Student: What surface does this nanobody cover on its target, a DUF7674 family protein from Chitinophagaceae?

The target sequence is MLNQYEVPALIADEFPEIREPLAKLSNNGNITKVVEVFARYTEENVHDHNLHIVEKCMKLADRIYVKGNEIVKNAIENVFIFSFSTMRHLCNRVEWRIIQARIPVTLYSTYIKQVNHSED

The starting nanobody is QVQLVESGGGSVQAGGSLRLSCAASGTISRIDGMGWFRQAPGKEREGVAALSIFLGETYYADSVKGRFTVSLDNAKNTVYLQMNSLKPEDTALYYCAAARFFLKLPLSPERYEYWGQGTQVTVSA

This is the structural model for those sequences.
């Protein structure tokens, strides 16, 4: 299983653009903040229309979610997957459907559960 | 909408100091960062200093490192630029700017959505 101390380097190696902020956050040791940086980076690439980068973000988030320990899984679920609503608001309808097709099933099913629960 | 109002510009002799202020108002809920930019006559607008509200990190152009300090007063929604050891080359119109997305290229003007009117800084030899 991936633990919270392994995740910052995993993200930084895939996405060098955020290596510096992730390295600084490693000194603070908070997995929630690490995943917040990752989610914000993904949102920025949605806004910039970098669909290839967005897909890479989704694949890495899925790998972290599937292989992560309980603390890591909770951070991906509560921060990264939760941010899909923000990503939807950054897109028109056509663009959002393209992005949806690139979200791994594991992440998307969790997102749908979140949306259905909040409609109460 | 976000409105940005700069103040603190003026004339000073080389080696002097000035402090610029930028008060932000309006719908600022998703502003991740604020920056200072400058434009001298005949030159392109360039990034000077920026601050990530999300990360609490600061960024500086090489030409101003060690001389300028950017800071934030959260209570007043005001960002400051303390400019020390001023040189004639620092003479420019200084702009405050704000961005919703700030992780990439924090000193690039293309990343910034909201701009102030500018305040003149003149440094005489």
């Amino acid at each position: 299983m991936l633990n919270q101390y392994e995740v910052p380097a995993l993200i930084a190696d895939e996405f060098p653009e955020i290596r510096e902020p992730l390295a600084k956050l490693s000194n603070n040791g908070n997995i929630t903040k690490v995943v917040e940086v990752f989610a914000r980076y993904t949102e920025e690439n949605v806004h910039d229309h970098n669909l290839h980068i967005v897909e890479k973000c989704m694949k890495l988030a899925d790998r972290i979610y599937v292989k992560g320990n309980e603390i890591v899984k909770n951070a991906i679920e509560n921060v990264f997957i939760f941010s899909f609503s923000t990503m939807r608001h950054l897109c028109n309808r056509v663009e959002w459907r393209i992005i949806q097709a690139r979200i791994p099933v594991t992440l998307y099913s969790t997102y749908i559960k979140q949306v259905n629960h909040s409609e109460d | 909408q976000v409105q940005l109002v700069e103040s603190g510009g003026g004339s000073v002799q080389a080696g002097g100091s000035l402090r610029l202020s930028c008060a932000a108002s309006g719908t600022i809920s998703r502003i991740d960062g604020m920056g200072w930019f400058r434009q001298a006559p005949g030159k392109e607008r360039e990034g000077v200093a920026a601050l990530s509200i999300f990360l609490g990190e600061t960024y500086y152009a090489d030409s101003v490192k060690g001389r300028f300090t950017v800071s934030l007063d959260n209570a007043k929604n005001t960002v400051y630029l303390q400019m020390n050891s001023l040189k004639p080359e620092d003479t420019a119109l200084y702009y405050c700017a704000a961005a919703r997305f700030f992780l990439k290229l924090p000193l690039s003007p293309e990343r910034y959505e909201y701009w102030g009117q500018g305040t003149q800084v003149t440094v005489s030899a």

Tutor: A mostly helical patch. On the target, Pro21, Val37, Tyr41 and Leu90 offer nonpolar surface among basic Lys24, Lys33 and Arg40 and acidic Glu36, Glu43, Glu44 and Asp48, with Glu17 and Ile18 in a loop. All structures and binding effects here come from computation, with no experimental measurement. Numbering is sequential along each chain rather than by an antibody scheme. Mutations are always in the nanobody, and the running best begins as the starting design.

Student: What happens with p.Arg30Lys, p.Arg100Asn and p.Phe101Trp?

Tutor: Arg30 in CDR1 has no lasting contact. In CDR3, Arg100 grazes target His47 and Leu90, while Phe101 rests against both and against Glu43 and Glu44. This variant is predicted to bind far worse. It has no reliable pose, so contacts cannot reveal which mutation is responsible.

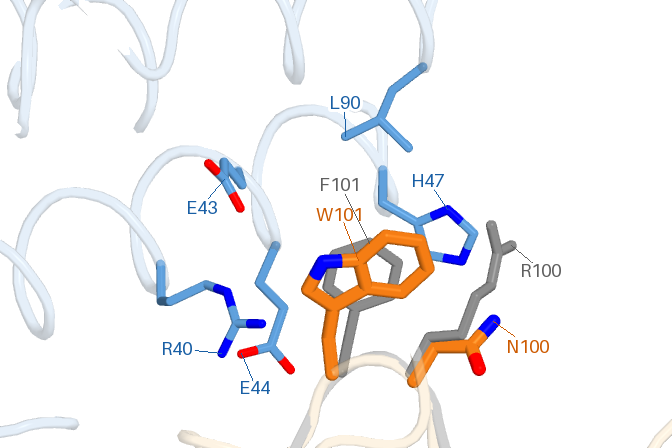
Mutations p.Phe101Trp and p.Arg100Asn near target Arg40, Glu44 and His47, with old side chains gray, new ones orange and target residues blue. The close-ups each come from a single predicted structure, whose polar contacts are dashed; the text counts only contacts that most of the models share.

Student: And p.Asp32Gly, p.Leu55Phe and p.Phe101Pro?

Tutor: Asp32 in CDR1 forms a salt bridge with target Arg40, Leu55 in CDR2 meets target Pro21, and Phe101 covers the His47 patch. The combination is predicted to bind far worse, and its placement is uncertain. Glycine removes a charge, and proline replaces an aromatic ring while constraining the backbone; either could contribute.

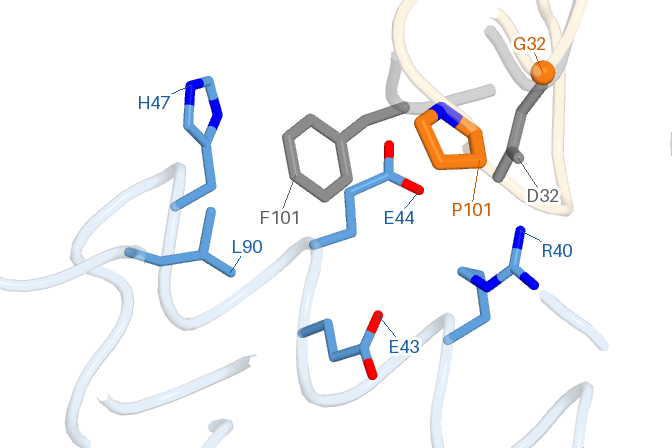
Mutations p.Phe101Pro and p.Asp32Gly laid onto the earlier pose, with target Arg40, Glu44 and His47.

Student: What about p.Phe101Trp with p.Glu113Asp?

Tutor: Both old residues reach target His47, Phe101 closely and Glu113, also in CDR3, only marginally. Again the variant is predicted to bind far worse, with no dependable pose. Both mutations preserve chemical class, and their effects cannot be separated.

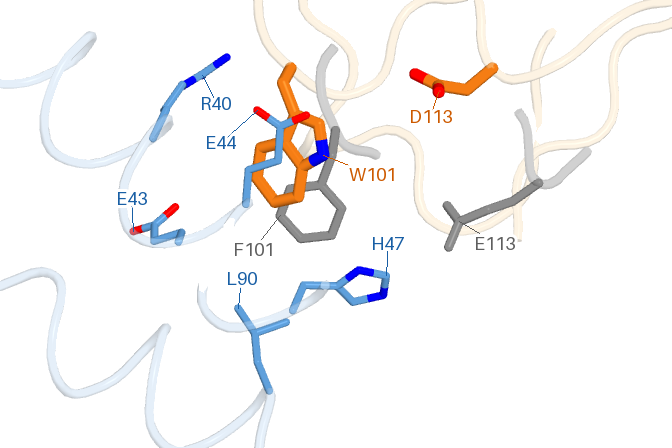
Mutations p.Phe101Trp and p.Glu113Asp beside target Glu43, Glu44, His47 and Leu90.

Student: Suppose p.Phe101Trp comes with p.Tyr59Thr.

Tutor: Tyr59 in CDR2 has no persistent contact, whereas Phe101 lies on target Glu43, Glu44, His47 and Leu90. This pair is predicted to bind worse. Thr59 stays clear of the target, and Trp101 keeps the packing and adds a hydrogen bond to His47, so the contacts leave the decline unexplained.

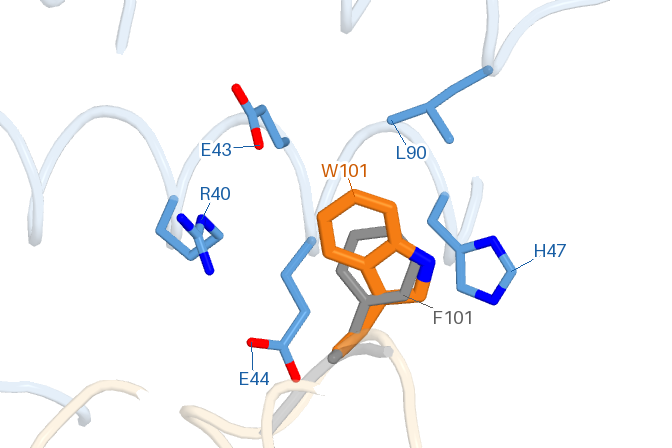
Mutation p.Phe101Trp among target Glu43, Glu44, His47 and Leu90.

Student: How do p.Phe54Gly, p.Phe101Asn and p.Glu113Arg fare?

Tutor: Phe54 in CDR2 lies along target Lys33, Glu36, Val37 and Arg40, with a backbone hydrogen bond to Lys33. Phe101 covers target His47, which Glu113 skims. The result is predicted to bind far worse and has no clear pose. Losing both rings removes much packing surface, though the charge reversal might also matter.

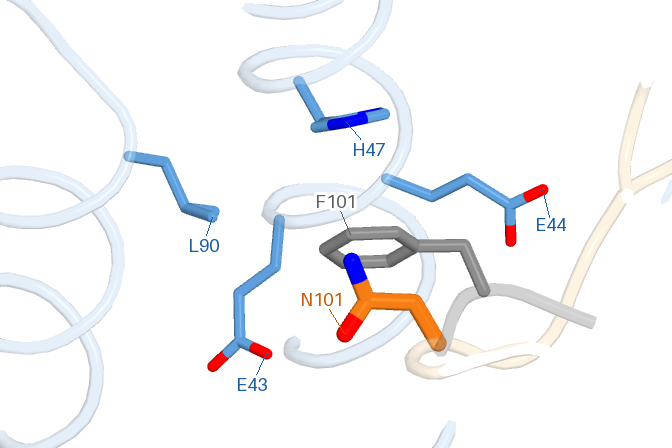
Mutation p.Phe101Asn laid onto the earlier pose, with target Glu43, Glu44, His47 and Leu90.

Student: And p.Phe101His with p.Phe102Tyr?

Tutor: Phe101 sits against target Glu44 and its neighbors, while Phe102 only brushes Glu44. Together they give a variant predicted to bind far worse, without a trustworthy pose. Both positions stay aromatic but become more polar, which may make them costlier to bury.

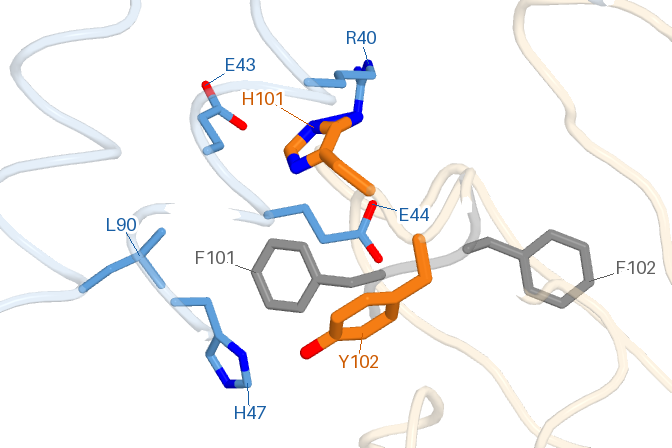
Mutations p.Phe101His and p.Phe102Tyr near target Glu43, Glu44, His47 and Leu90.

Student: What about p.Asp32Ser, p.Phe102His and p.Lys104Asn?

Tutor: Asp32 pairs with target Arg40, and Phe102 grazes Glu44. Lys104 in CDR3 lies against target Glu17, Tyr41 and Glu44, hydrogen bonds to Asn45, makes a backbone hydrogen bond with Glu44 and forms a salt bridge with Asp48. This variant is predicted to bind far worse. No convincing pose emerges, plausibly because short neutral side chains cannot replace those salt bridges.

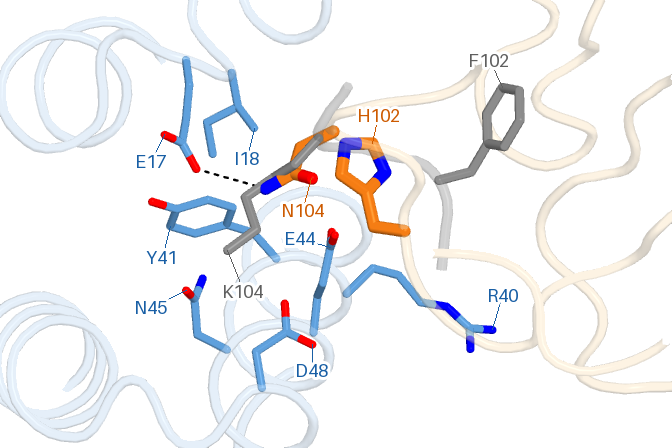
Mutations p.Lys104Asn and p.Phe102His near target Glu17, Tyr41, Glu44 and Asp48.

Student: What do p.Glu57Arg, p.Phe101Pro and p.Arg111Lys do?

Tutor: Glu57 in CDR2 packs and forms a salt bridge with target Lys24. Phe101 covers the His47 patch, and Arg111 in CDR3 has salt bridges to target Glu44 and Asp48. These mutations leave the nanobody predicted to bind far worse, its position unresolved. Arg57 could repel Lys24, but the proline is also suspect.

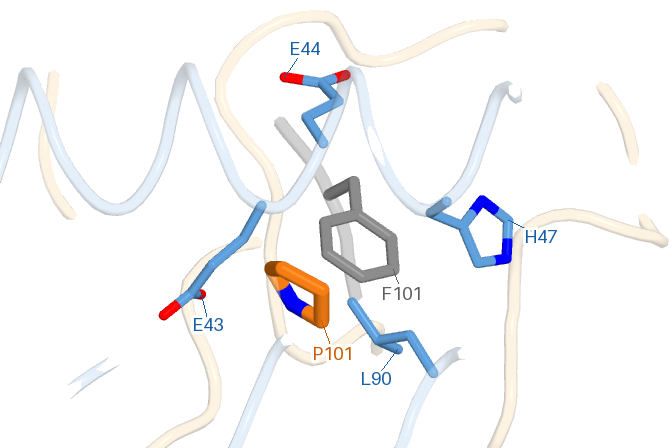
Mutation p.Phe101Pro beside target Glu43, Glu44, His47 and Leu90.

Student: And p.Phe54Gly, p.Glu57Val and p.Lys104Arg?

Tutor: Phe54 spans the target helix from Lys33 to Arg40, Glu57 pairs with target Lys24, and Lys104 with Asp48. This variant is predicted to bind about as well as the running best, which stays in place.

Gly54 merely grazes Lys33, and Val57 takes over from Leu55 against target Pro21. Arg104 loses the hydrogen bond to Asn45 but forms salt bridges with both Glu17 and Asp48, while nanobody Phe102 gains a backbone hydrogen bond to Glu44. Gains may offset losses, and the ring at 54 seems dispensable in this setting.

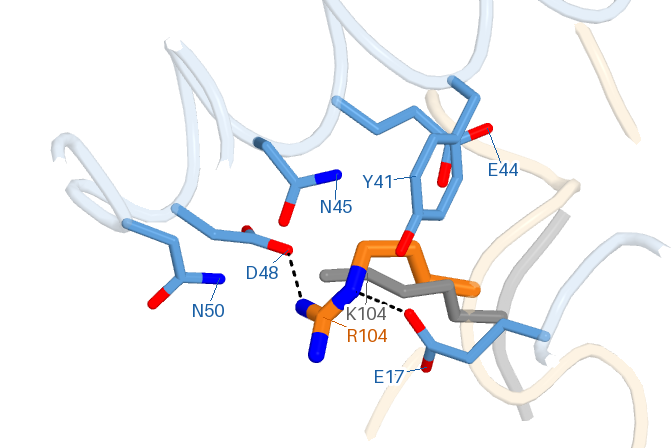
Mutation p.Lys104Arg among target Glu17, Tyr41, Glu44 and Asp48.

Student: What about p.Arg30Leu with p.Lys104His?

Tutor: Arg30 has no regular partner, while Lys104 reaches between target Glu17, Glu44 and Asp48. The pair is predicted to bind far worse, with no credible pose. Histidine is shorter and mostly uncharged, so it probably suits that acidic site poorly, although Leu30 cannot be excluded.

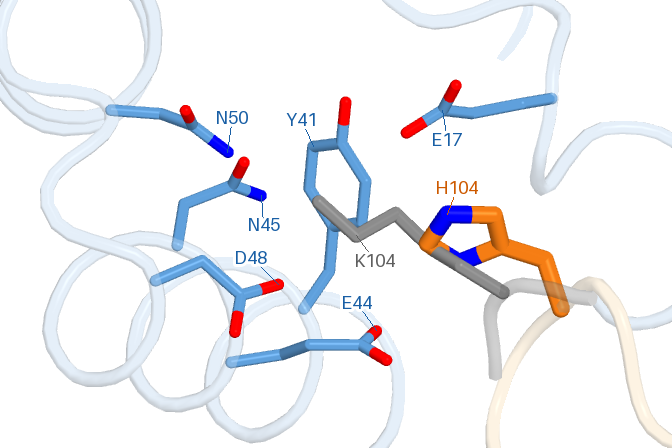
Mutation p.Lys104His near target Glu17, Tyr41, Glu44 and Asp48.

Student: How about p.Asp32Leu, p.Leu103Val and p.Arg111Pro?

Tutor: Asp32 pairs with target Arg40, and Arg111 with Glu44 and Asp48. Leu103 in CDR3 nestles against target Ile18, Arg40 and Tyr41, with a backbone hydrogen bond to Glu44. This one is predicted to bind far worse and cannot be placed reliably. Lost salt bridges, valine's shorter reach or proline's rigidity could each contribute.

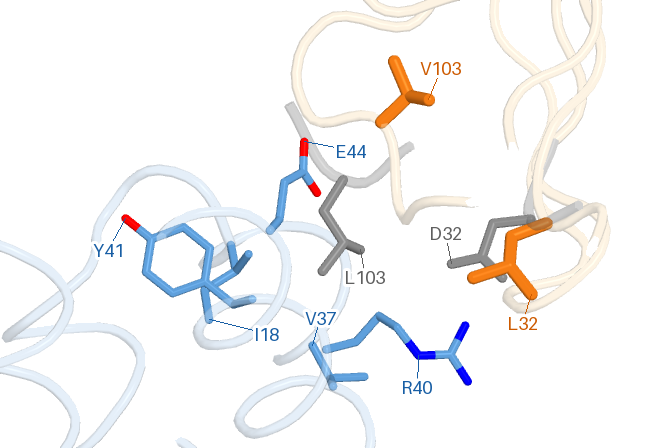
Mutations p.Leu103Val and p.Asp32Leu laid onto the earlier pose, with target Ile18, Arg40 and Tyr41.

Student: And p.Glu57Ser with p.Arg111His?

Tutor: Both old residues make salt bridges, Glu57 with target Lys24 and Arg111 with Glu44 and Asp48. Their replacement yields a variant predicted to bind worse. Ser57 still touches Lys24, but His111 has no stable contact. Since the Val57 variant holds level without the Lys24 bridge, losing Arg111 is the likelier cause.

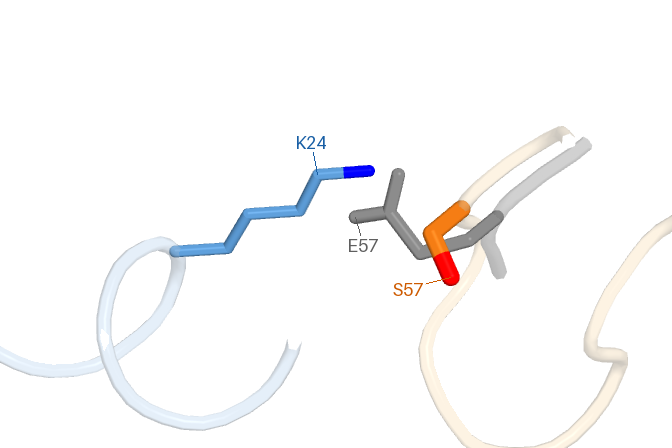
Mutation p.Glu57Ser beside target Lys24.

Student: What happens with p.Phe101Tyr and p.Leu103Ser?

Tutor: Phe101 covers target His47 and Leu90, and Leu103 meets Ile18, Arg40 and Tyr41. The variant is predicted to bind far worse, and its pose is indeterminate. Serine gives up leucine's nonpolar bulk, a plausible cause, though tyrosine's hydroxyl may also be unwelcome.

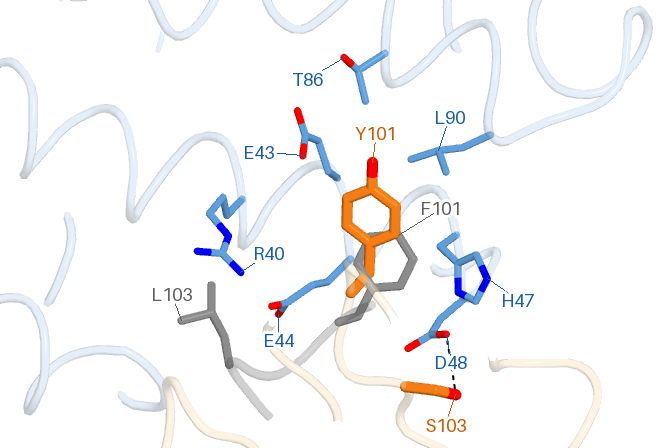
Mutations p.Phe101Tyr and p.Leu103Ser near target Arg40, Glu44, His47 and Leu90.

Student: And p.Glu57Leu with p.Phe101Trp?

Tutor: Glu57 pairs with target Lys24, and Phe101 lies on Glu43, Glu44, His47 and Leu90. This variant is predicted to bind better and becomes the running best, carrying both mutations forward.

Trp101 keeps the same partners, while Leu57 packs against target Pro21 and Lys24. Nearby, nanobody Thr58 gains a backbone hydrogen bond to Lys24, Leu55 moves from Pro21 to Val37, Phe54 leaves Glu36 and Val37, and Asp32 adds packing against Arg40. Because the earlier tryptophan variants are all predicted to bind worse, I suspect leucine's nonpolar fit helps, though it is never tested alone.

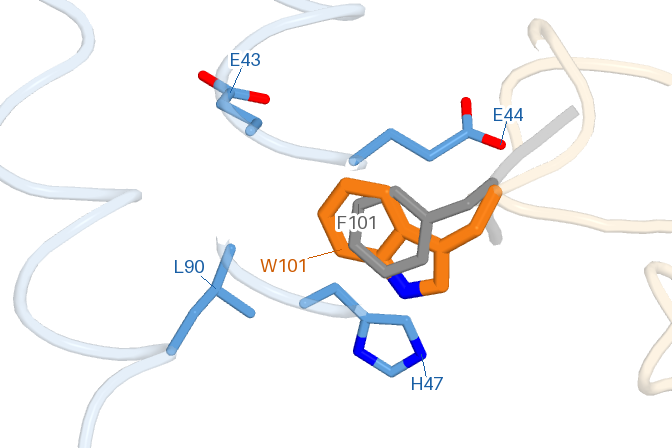
Mutation p.Phe101Trp against target Glu43, Glu44, His47 and Leu90.

Student: What do p.Tyr59Thr, p.Arg100Asn and p.Leu105Ser do on that background?

Tutor: Tyr59 now skims target Glu20, Pro21 and Lys24, Arg100 grazes target Thr86, and Leu105 in CDR3 has no lasting contact. With all three mutations the nanobody is predicted to bind better, making this the running best.

Asn100 makes a backbone hydrogen bond with target Arg40, Thr59 just brushes Glu20, and Ser105 stays clear. Nanobody Leu55 and Trp101 gain packing against Arg40, while Asp32 loses its packing there and Leu57 leaves Lys24. A closer fit around Arg40 may explain the gain. Yet Thr59 and Asn100 each appear in earlier losing variants, so context seems to matter.

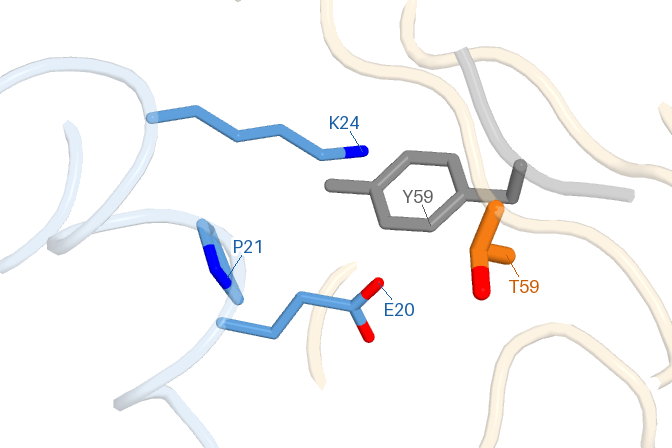
Mutation p.Tyr59Thr near target Glu20, Pro21 and Lys24.

Student: What about p.Asn100Thr with p.Trp101Phe?

Tutor: Asn100 has that backbone bond with target Arg40, and Trp101 covers Arg40, Glu43, Glu44, His47 and Leu90. The new variant is predicted to bind better, so both mutations enter the running best. Thr100 and Phe101 keep the same contacts, which therefore do not explain the improvement. A subtler change in loop fit is possible.

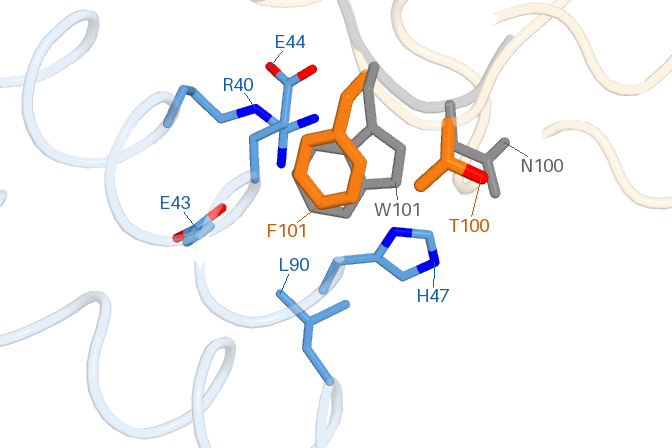
Mutations p.Trp101Phe and p.Asn100Thr beside target Arg40, Glu44, His47 and Leu90.

Student: And p.Thr100Gly, p.Phe101Leu and p.Phe102Tyr?

Tutor: Thr100 bonds with target Arg40, Phe101 stretches from Arg40 to Leu90, and Phe102 brushes Glu44. This combination is predicted to bind far worse. Gly100 loses contact, Leu101 reaches only Glu44 and His47, and Tyr102 still just grazes Glu44. Nanobody Lys104 also stops packing against Asn45. Glycine may loosen the loop, while leucine seems too small for the patch.

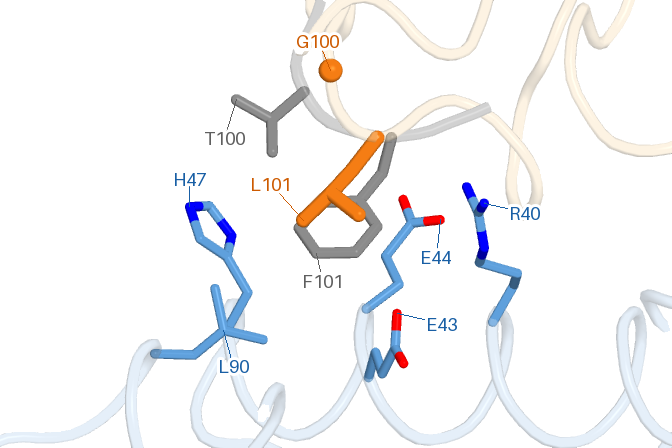
Mutations p.Phe101Leu and p.Thr100Gly near target Arg40, Glu44, His47 and Leu90.

Student: What about p.Phe54Trp, p.Phe101Lys and p.Lys104Gln?

Tutor: Phe54 and Phe101 both lean on target Arg40, with Phe101 extending to Leu90, and Lys104 pairs with target Asp48. The variant is predicted to bind far worse, with no secure pose. Losing the ring at 101 and the charge at 104 probably hurts, though the bulkier Trp54 could contribute.

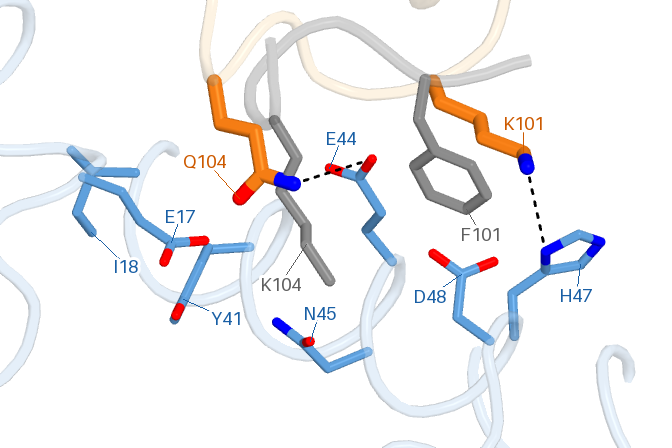
Mutations p.Lys104Gln and p.Phe101Lys near target Glu17, Glu44, His47 and Asp48.

Student: Which design is best overall?

Tutor: The one carrying p.Glu57Leu, p.Tyr59Thr, p.Arg100Thr and p.Leu105Ser, with Phe101 restored. It is predicted to bind far better than the start, and its modelled interface is confident.

Its sequence is QVQLVESGGGSVQAGGSLRLSCAASGTISRIDGMGWFRQAPGKEREGVAALSIFLGLTTYADSVKGRFTVSLDNAKNTVYLQMNSLKPEDTALYYCAAATFFLKSPLSPERYEYWGQGTQVTVSA

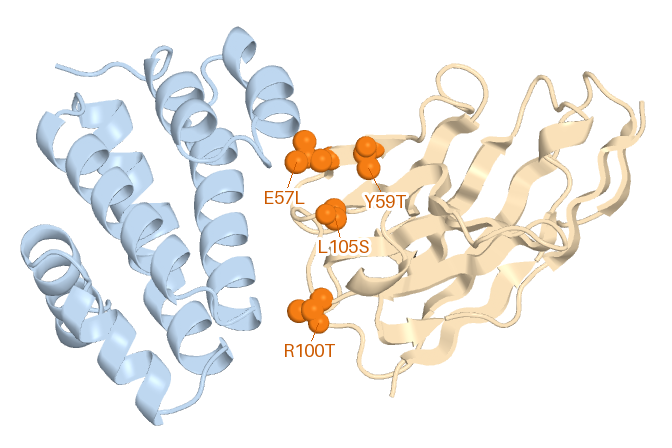
The whole final complex, with the target pale blue, the nanobody pale orange and side chains that differ from the start as orange spheres.

Student: So what does this target want from a binder?

Tutor: The predictions favor a CDR3 combining nonpolar packing with positive charge. Position 101 suits phenylalanine, or tryptophan in some settings, across target Arg40, Glu43, Glu44, His47 and Leu90. Leu103 covers target Ile18, Pro21, Val37, Arg40 and Tyr41. A long basic side chain at 104, lysine or possibly arginine, joins Arg111 at the acidic site around target Glu44 and Asp48.

Target Arg40 is a hub, meeting nanobody Asp32 through a salt bridge, Thr100 through a backbone hydrogen bond, and Phe54 and Leu55 through packing. At 57, the predictions favor leucine against target Pro21, with nanobody Thr58 bonding to Lys24.

They argue against smaller or more polar residues at 101 and 103, and against removing the charges at 32, 104 and 111, although each of these warnings rests on mutations made in combination.